The target was the fungal AP complex subunit sigma: MIHAVIIFNTSGVPRLTKFYTPIHRSSQALVRRIYSLISTRTGGLCNFLDAPELEDFLGQKDEGEKLRVVYRSYATLHFVFVVDSAESELGILDLIQACY

The starting binder was a nanobody, numbered sequentially here like the target: QVQLVESGGGLVQPRGSLRLSCAASGFTFPIIISSWYRQAPGKEREMVSTILGSGSSKNYSDSVKGRFTISRDNAKNTVYLHMNSLKPEDTAVYYCNALGIGEDPWGQGTQVTVSS

This is the structural model for those sequences.
Amino acid sequence: MIHAVIIFNTSGVPRLTKFYTPIHRSSQALVRRIYSLISTRTGGLCNFLDAPELEDFLGQKDEGEKLRVVYRSYATLHFVFVVDSAESELGILDLIQACY
Amino acid sequence: QVQLVESGGGLVQPRGSLRLSCAASGFTFPIIISSWYRQAPGKEREMVSTILGSGSSKNYSDSVKGRFTISRDNAKNTVYLHMNSLKPEDTAVYYCNALGIGEDPWGQGTQVTVSS
């Protein structure tokens, strides 16, 4: 399942934030956390990562559901999907590329 | 100029079926995710179903799983909600939403009423 879609610029200003599961904390705090996860990654790293710290923000707290961040940067925008194990990371990356 | 137009709502008896349509126009970039939401009287709007713009990765709320099916016709830029085994608790205004780059429009809604 896709839990969230976030688009922000290189400065971390959100252009779009959309939630598909309940959010348990501030959406601004979630966006800042995601931006810090992505902005510190070097360009040679994979476009997806495990993000257990986001479990405090999204989804059912008592399920132990594993969240991943799938992202891609095009021009000045970061396209970010927060997903669970039911989603194909390659399928999400292909979708992002088709949107660009 | 971005526009979503829902259609297909109406009166139906319990265990009946309806197909809702959401026609999209005016998008500059491809739609990322299409969604159906509903709002019953006195309740908050709730997510019903989502579909990726590719037509893959479909999700349903627990209340509609196994009864509703979301689909997409990319040639018509239209998203459908096939509703089967309808119950009185499905009575609501149904809204479509389309998420694009810089755009998150909603339709005006279409009324679905399930009564004996």

All structures and binding outcomes described here were predicted computationally, not measured.

The first design, I33M + G102Y, was a better predicted binder than the starting nanobody. In CDR1, methionine kept the isoleucine's contacts with target I2 and Y20. In CDR3, tyrosine reached target R15, where glycine had made no steady contact. Binder I101 also gained target Y100, while binder I32 lost target C99. An aromatic ring lying against arginine plausibly helped, although neither mutation was tested alone. This became the working design.

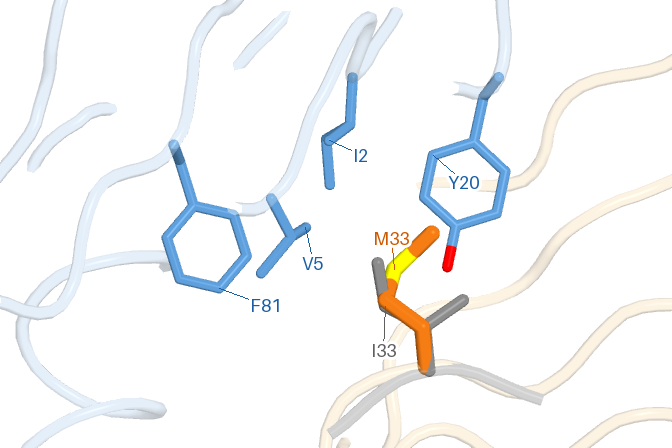
Binder I33M near target I2, V5, Y20 and F81, with the old side chain in gray, the new one in orange and target residues in blue. These views use one predicted model apiece and draw its polar contacts as dashes; only those that persist from model to model count as bonds in the text.

With S34Y + N59H, predicted binding was unchanged. Neither serine nor tyrosine at CDR1 position 34 engaged the target consistently, and histidine in CDR2 rested against target M1 as asparagine had. Binder I101 lost target Y100. With no new partner for either side chain, the pair was not kept.

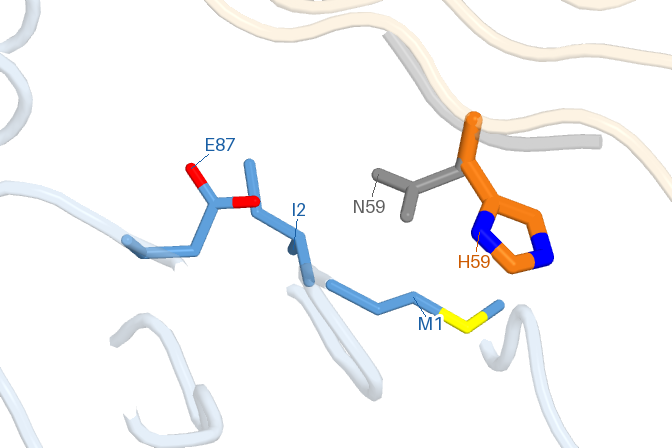
Binder N59H beside target M1, I2 and E87.

I32L + N59H strengthened the modelled interaction. Position 32 in CDR1 exchanged target F81 for the helical residue L95, while H59 stayed on target M1 and binder I101 again lost target Y100. Because N59H had just appeared in a neutral pair, leucine was the likelier contributor, perhaps because its branch, one carbon farther from the backbone, suited this hydrophobic surface. Both mutations entered the working design.

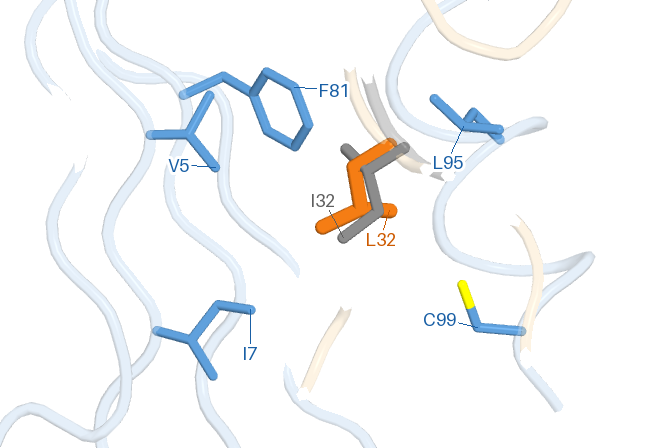
Binder I32L among target V5, I7, F81, L95 and C99.

L32F + L52I + S57R + I101V greatly underperformed in silico and was discarded. The model could not place the binder reliably, so new contacts were unknown. Previously, L32 had touched target L95, CDR2 residue L52 had spanned target I2 and L95, and CDR3 residue I101 had met target F79 and C99. The mutations reshaped all three hydrophobic side chains and replaced S57, the CDR2 hydrogen-bond partner of target E87, leaving no single cause identifiable.

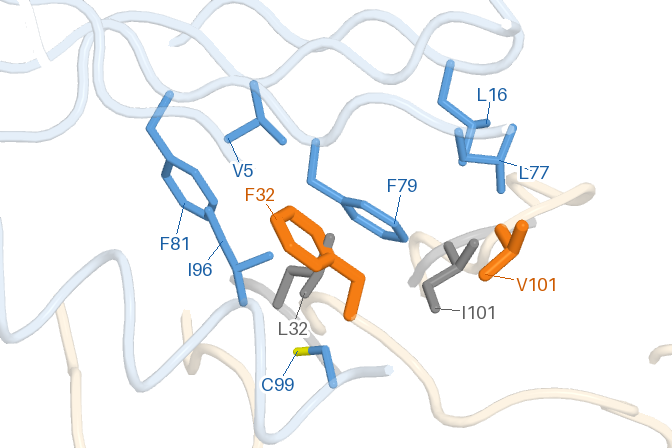
Binder L32F + I101V with target residues including F79, F81 and C99.

M33F + S57D + L99I + G100V gave a much poorer predicted binder, also without a dependable binding mode, and was dropped. Aspartate may have repelled target E87, and phenylalanine may have crowded target I2 and Y20. In CDR3, β-branched residues replaced both L99, which had contacted target V5 and K18, and flexible G100, which had grazed target I7 and L16.

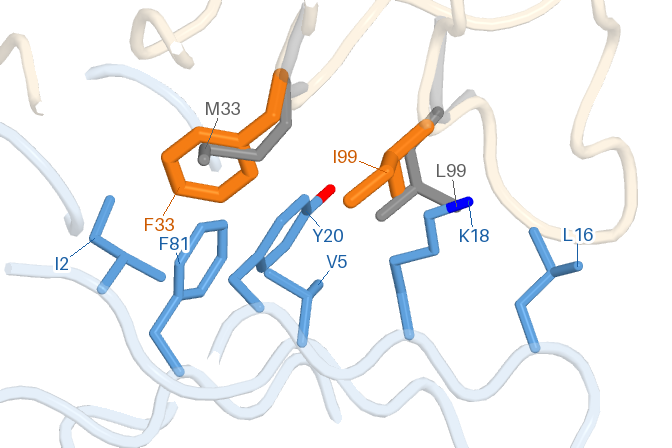
Binder M33F + L99I near target I2, V5, K18 and Y20, with the variant superimposed on the earlier pose.

G53Y + S54I + Y102Q + E103Y was expected to reduce affinity sharply and was rejected. Its placement was uncertain. Two small CDR2 residues at the edge of target L95 had become bulky, while CDR3 gave up the ring beside target R15 and acquired one at position 103, near target L16. Crowding beside the target helix was one possible explanation.

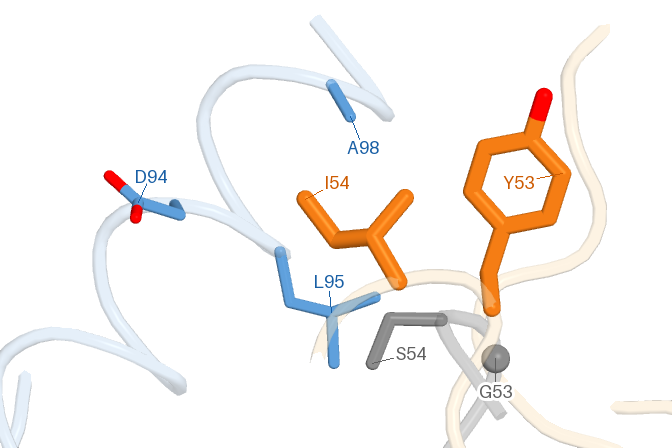
Binder G53Y + S54I beside target D94, L95 and A98.

The modelled interaction became far weaker with G53R + S57F, which was not retained. No reliable complex emerged, but phenylalanine could not have reproduced the serine's hydrogen bond to target E87. Arginine, meanwhile, introduced a long, charged chain where glycine had only brushed hydrophobic target L95.

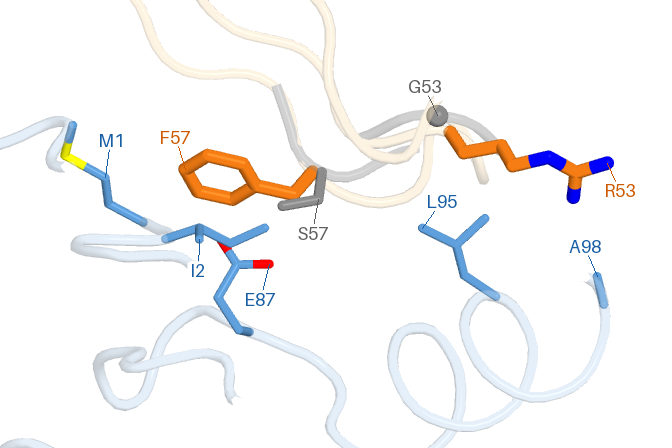
Binder G53R + S57F near target M1, I2, E87 and L95, with the variant overlaid on the earlier pose.

S54N + Y102H left predicted binding about the same. Asparagine lay more fully against target L95 than serine had and hydrogen-bonded to the backbone of target G91, while binder L52 gained target I92. The smaller histidine ring, however, only skimmed target R15. Gains in CDR2 may have offset a loss in CDR3, and the working design stood.

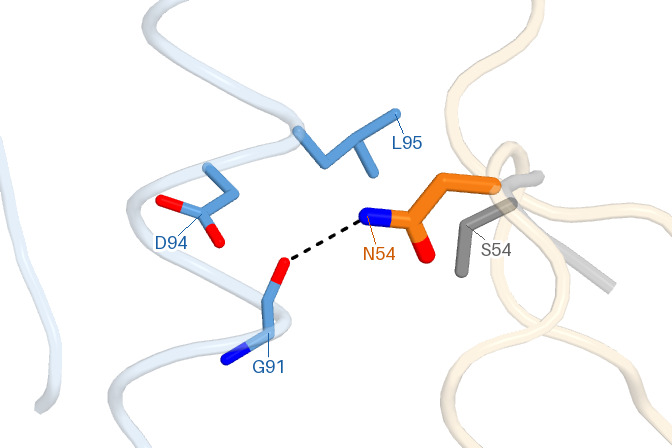
Binder S54N beside target G91, D94 and L95.

L99Y + G100Y was a far poorer predicted binder and was set aside. Binder Y99 kept the leucine's contacts with target V5 and K18, added target I7 and L16, and hydrogen-bonded to the backbone of V5, I7 and L16. Binder Y100 made only glancing contact with L16. Elsewhere, binder I101 lost target C99, and binder D104 no longer lay closely against target K18. The extra contacts did not explain the outcome, although two large rings may have distorted CDR3.

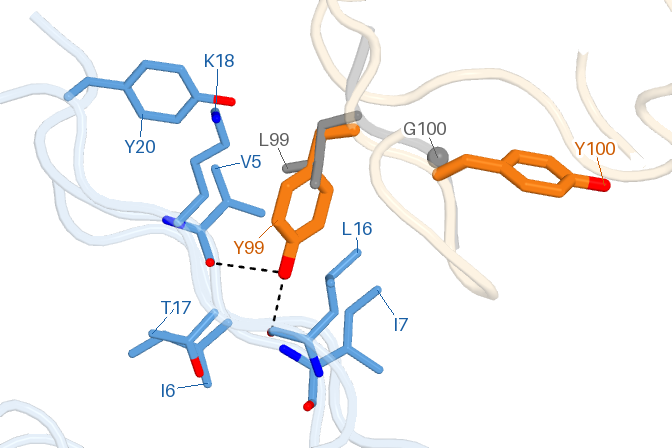
Binder L99Y + G100Y with target residues including V5, I7, L16 and K18.

Predicted binding was greatly reduced by M33K + Y102F, so neither mutation was kept. The binder shifted as lysine left target I2 and Y20 for a salt bridge with target E87, and phenylalanine met target L16 instead of R15. Binder T50 lost target Y20, L52 traded target I2 and L95 for G91 and I92, and L32 gained target F81. The new ion pair apparently could not compensate for disrupting the hydrophobic patch.

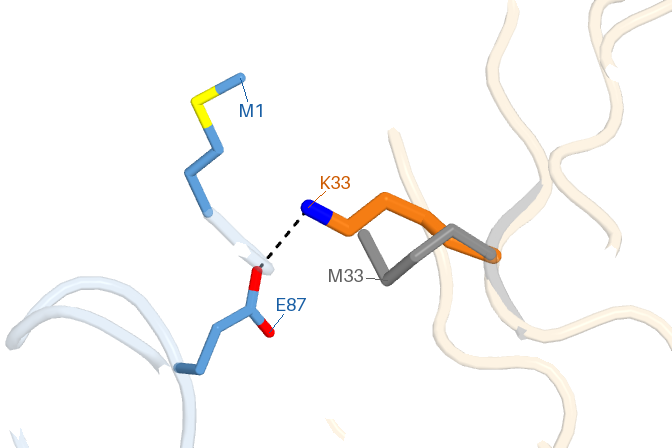
Binder M33K near target M1 and E87, with the old binder superimposed on the new pose.

M33W + S57R underperformed badly in silico and was abandoned. The model found no convincing placement. Tryptophan may have been too large for methionine's site against target I2 and Y20. Arginine, although complementary in charge to target E87, may have been too long to replace serine's short hydrogen bond.

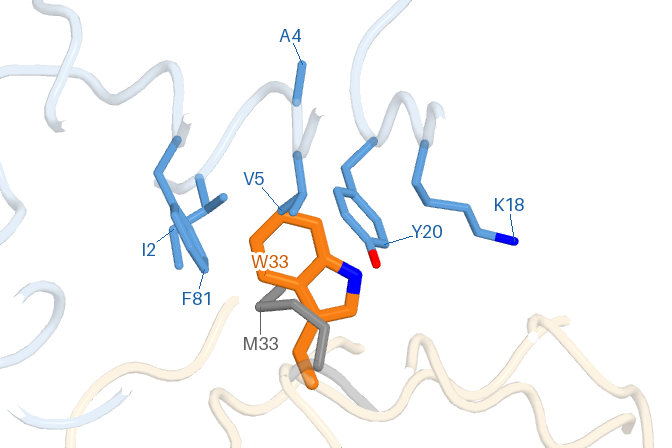
Binder M33W among target I2, V5, Y20 and F81, with the variant overlaid on the earlier pose.

M33I + G53S + S54T + E103R was expected to enhance affinity. The restored isoleucine held target I2 and Y20. Threonine settled against target L95, which serine had only grazed, plausibly through its extra methyl group. S53 and R103 remained marginal contacts of target L95 and L16, respectively. Target C99 gained binder L32 and lost binder I101. Better coverage of the helix was a reasonable explanation, but no mutation was isolated. All four were carried into the working design.

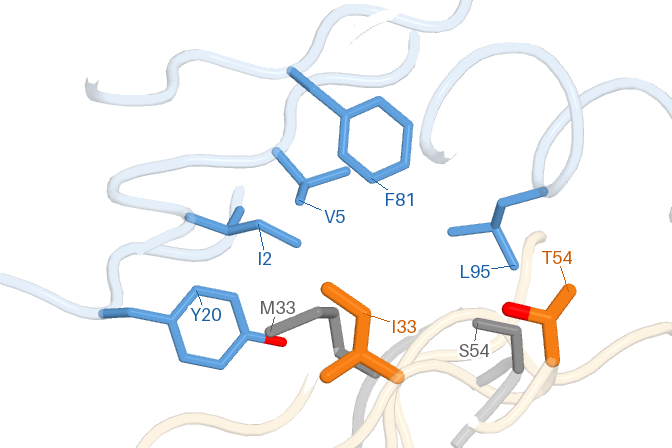
Binder M33I + S54T with target I2, V5, Y20, F81 and L95.

F29G + I31P made little difference to the modelled interaction and was not adopted. Neither original CDR1 residue had a steady target contact, and of the replacements only proline brushed target C99. Binder L32 switched from target L95 to F81, and binder I101 gained target Y100. This peripheral stretch seemed tolerant of change.

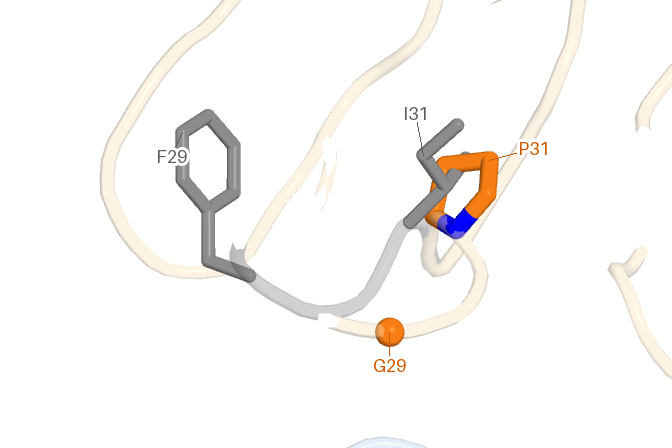
Binder F29G + I31P, with no target residue close enough to be drawn.

With S53E + T54I + L99D + Y102L, predicted binding fell steeply, and the working design was retained. No trustworthy pose was obtained. Aspartate put a charge where leucine had contacted target V5, L16 and K18, and burying it would probably be costly despite the nearby lysine. The other mutations enlarged two residues beside target L95 and removed a ring that by now only skimmed target R15 and L16.

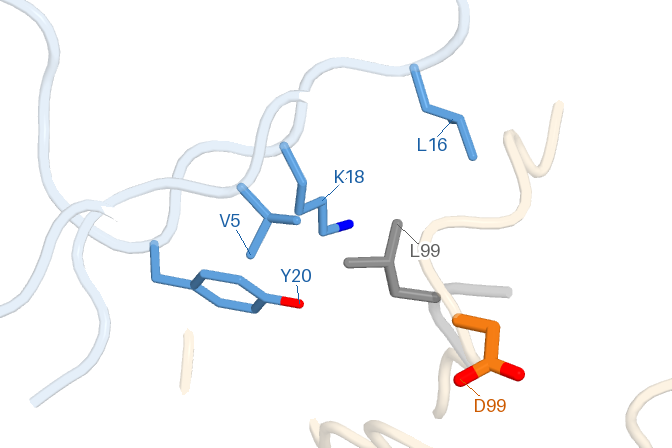
Binder L99D near target V5, L16, K18 and Y20, with the variant superimposed on the earlier pose.

I101V + D104E, both in CDR3, weakened the modelled interaction severely and was rejected. Valine lost target F79 and only grazed target L16. Glutamate preserved aspartate's charge but lost the salt bridge to target K18, along with any steady contact. Each side chain changed by just one carbon, suggesting that precise reach mattered at one or both positions.

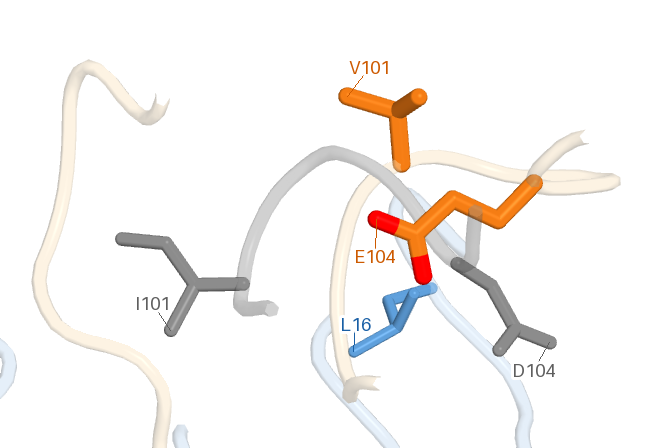
Binder I101V + D104E near target L16, with the old binder overlaid on the new pose.

F29G + S34Y was neither a better nor a poorer predicted binder and was not kept. Both CDR1 positions lacked steady target contacts before and after, consistent with their earlier tolerance. Target C99 merely passed from binder L32 to I101.

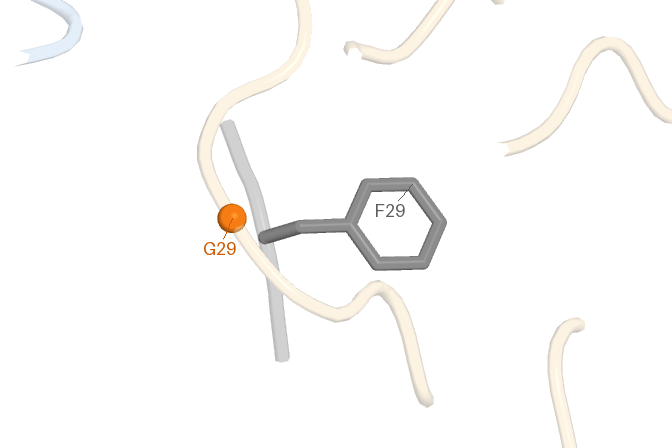
Binder F29G, with no target residue near enough to be shown.

I33L + Y102S greatly underperformed the working design in silico and was discarded. The complex could not be modelled with confidence. Leucine altered the branching of the side chain against target I2 and Y20, while serine removed the ring bordering target R15 and L16. Either could have been responsible.

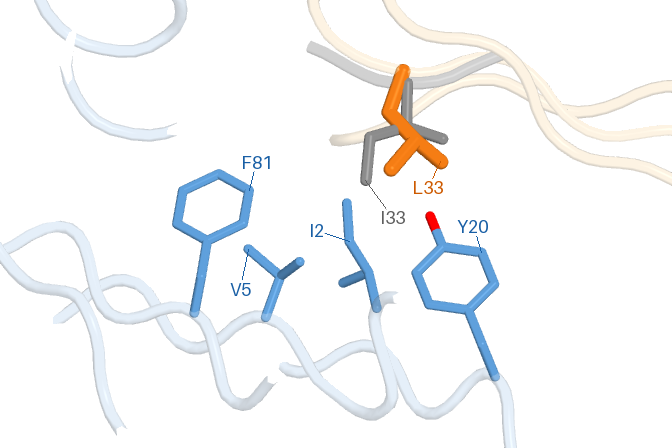
Binder I33L among target I2, V5, Y20 and F81, with the variant superimposed on the earlier pose.

T50D + Y102R was expected to reduce affinity substantially and was dropped. With no reliable placement, the cause could only be inferred. Aspartate brought a charge to the CDR2 position that had rested against target Y20, and arginine risked repulsion from target R15.

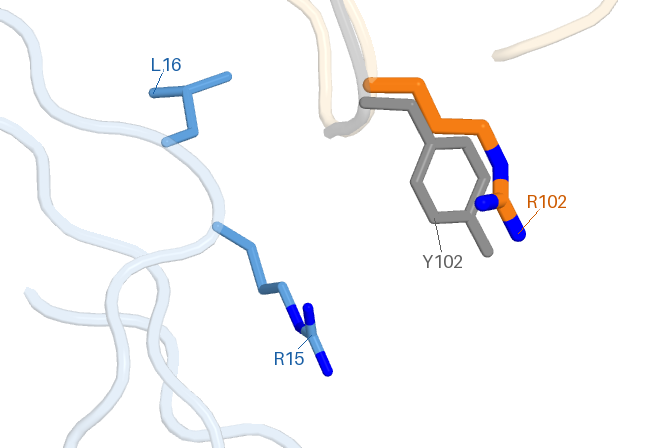
Binder Y102R beside target R15 and L16.

I33L + H59N produced a much poorer predicted binder and was also rejected. Leucine still contacted target I2 and Y20, and asparagine still met target M1. However, binder T54 lost target L95, and binder D104 lay against target L16 rather than K18. Since exchanging asparagine for histidine had earlier appeared neutral, I33L was the likelier cause, perhaps by subtly altering how the binder sat.

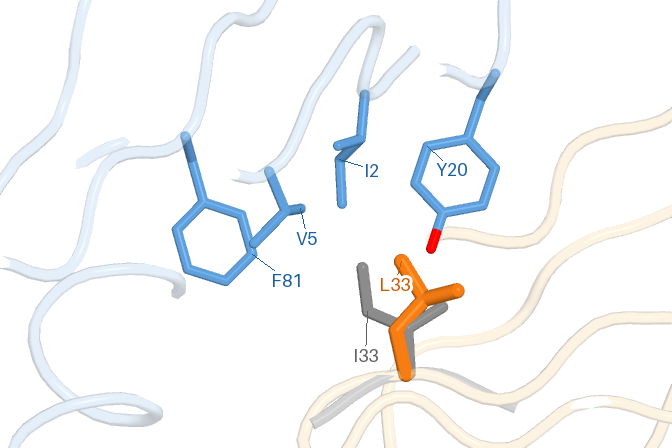
Binder I33L near target I2, V5, Y20 and F81.

The best design overall was thus the one produced by M33I + G53S + S54T + E103R. It differed from the start by I32L + G53S + S54T + N59H + G102Y + E103R and was a far better predicted binder, although its interface was modelled with only moderate confidence.

Its sequence was: QVQLVESGGGLVQPRGSLRLSCAASGFTFPILISSWYRQAPGKEREMVSTILSTGSSKHYSDSVKGRFTISRDNAKNTVYLHMNSLKPEDTAVYYCNALGIYRDPWGQGTQVTVSS

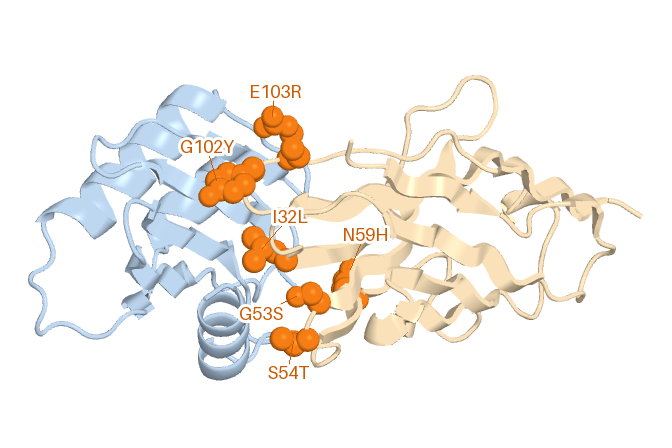
The whole final complex, with the target in pale blue, the binder in pale orange and side chains differing from the start as orange spheres.

The predictions favored closely fitted, mostly aliphatic side chains across this target's hydrophobic surface. Binder P30, L32 and T54 covered the helical target residues L95 and C99, and binder L52 bridged target L95 and I2. Isoleucine or methionine at position 33 suited target I2 and Y20, supported by binder T50 on Y20 and H59 on target M1. In CDR3, leucine at 99 served target V5, L16 and K18, and isoleucine at 101 reached target F79. The favored polar partners were short: binder S57 for target E87, and binder N97 and D104 for target K18. Tyrosine or histidine was accommodated at 102, near target R15, while positions 29, 31 and 34 seemed permissive.

With the caveat that mutations were always tested in combination, the predictions argued against aromatics, lysine or leucine at 33, large residues at 53 and 100, acidic residues at 50 and 99, and replacing S57. They also disfavored shortening I101 while lengthening D104. Preserving the hydrophobic fit and the existing polar pairs appeared to matter more than adding hydrogen bonds or salt bridges.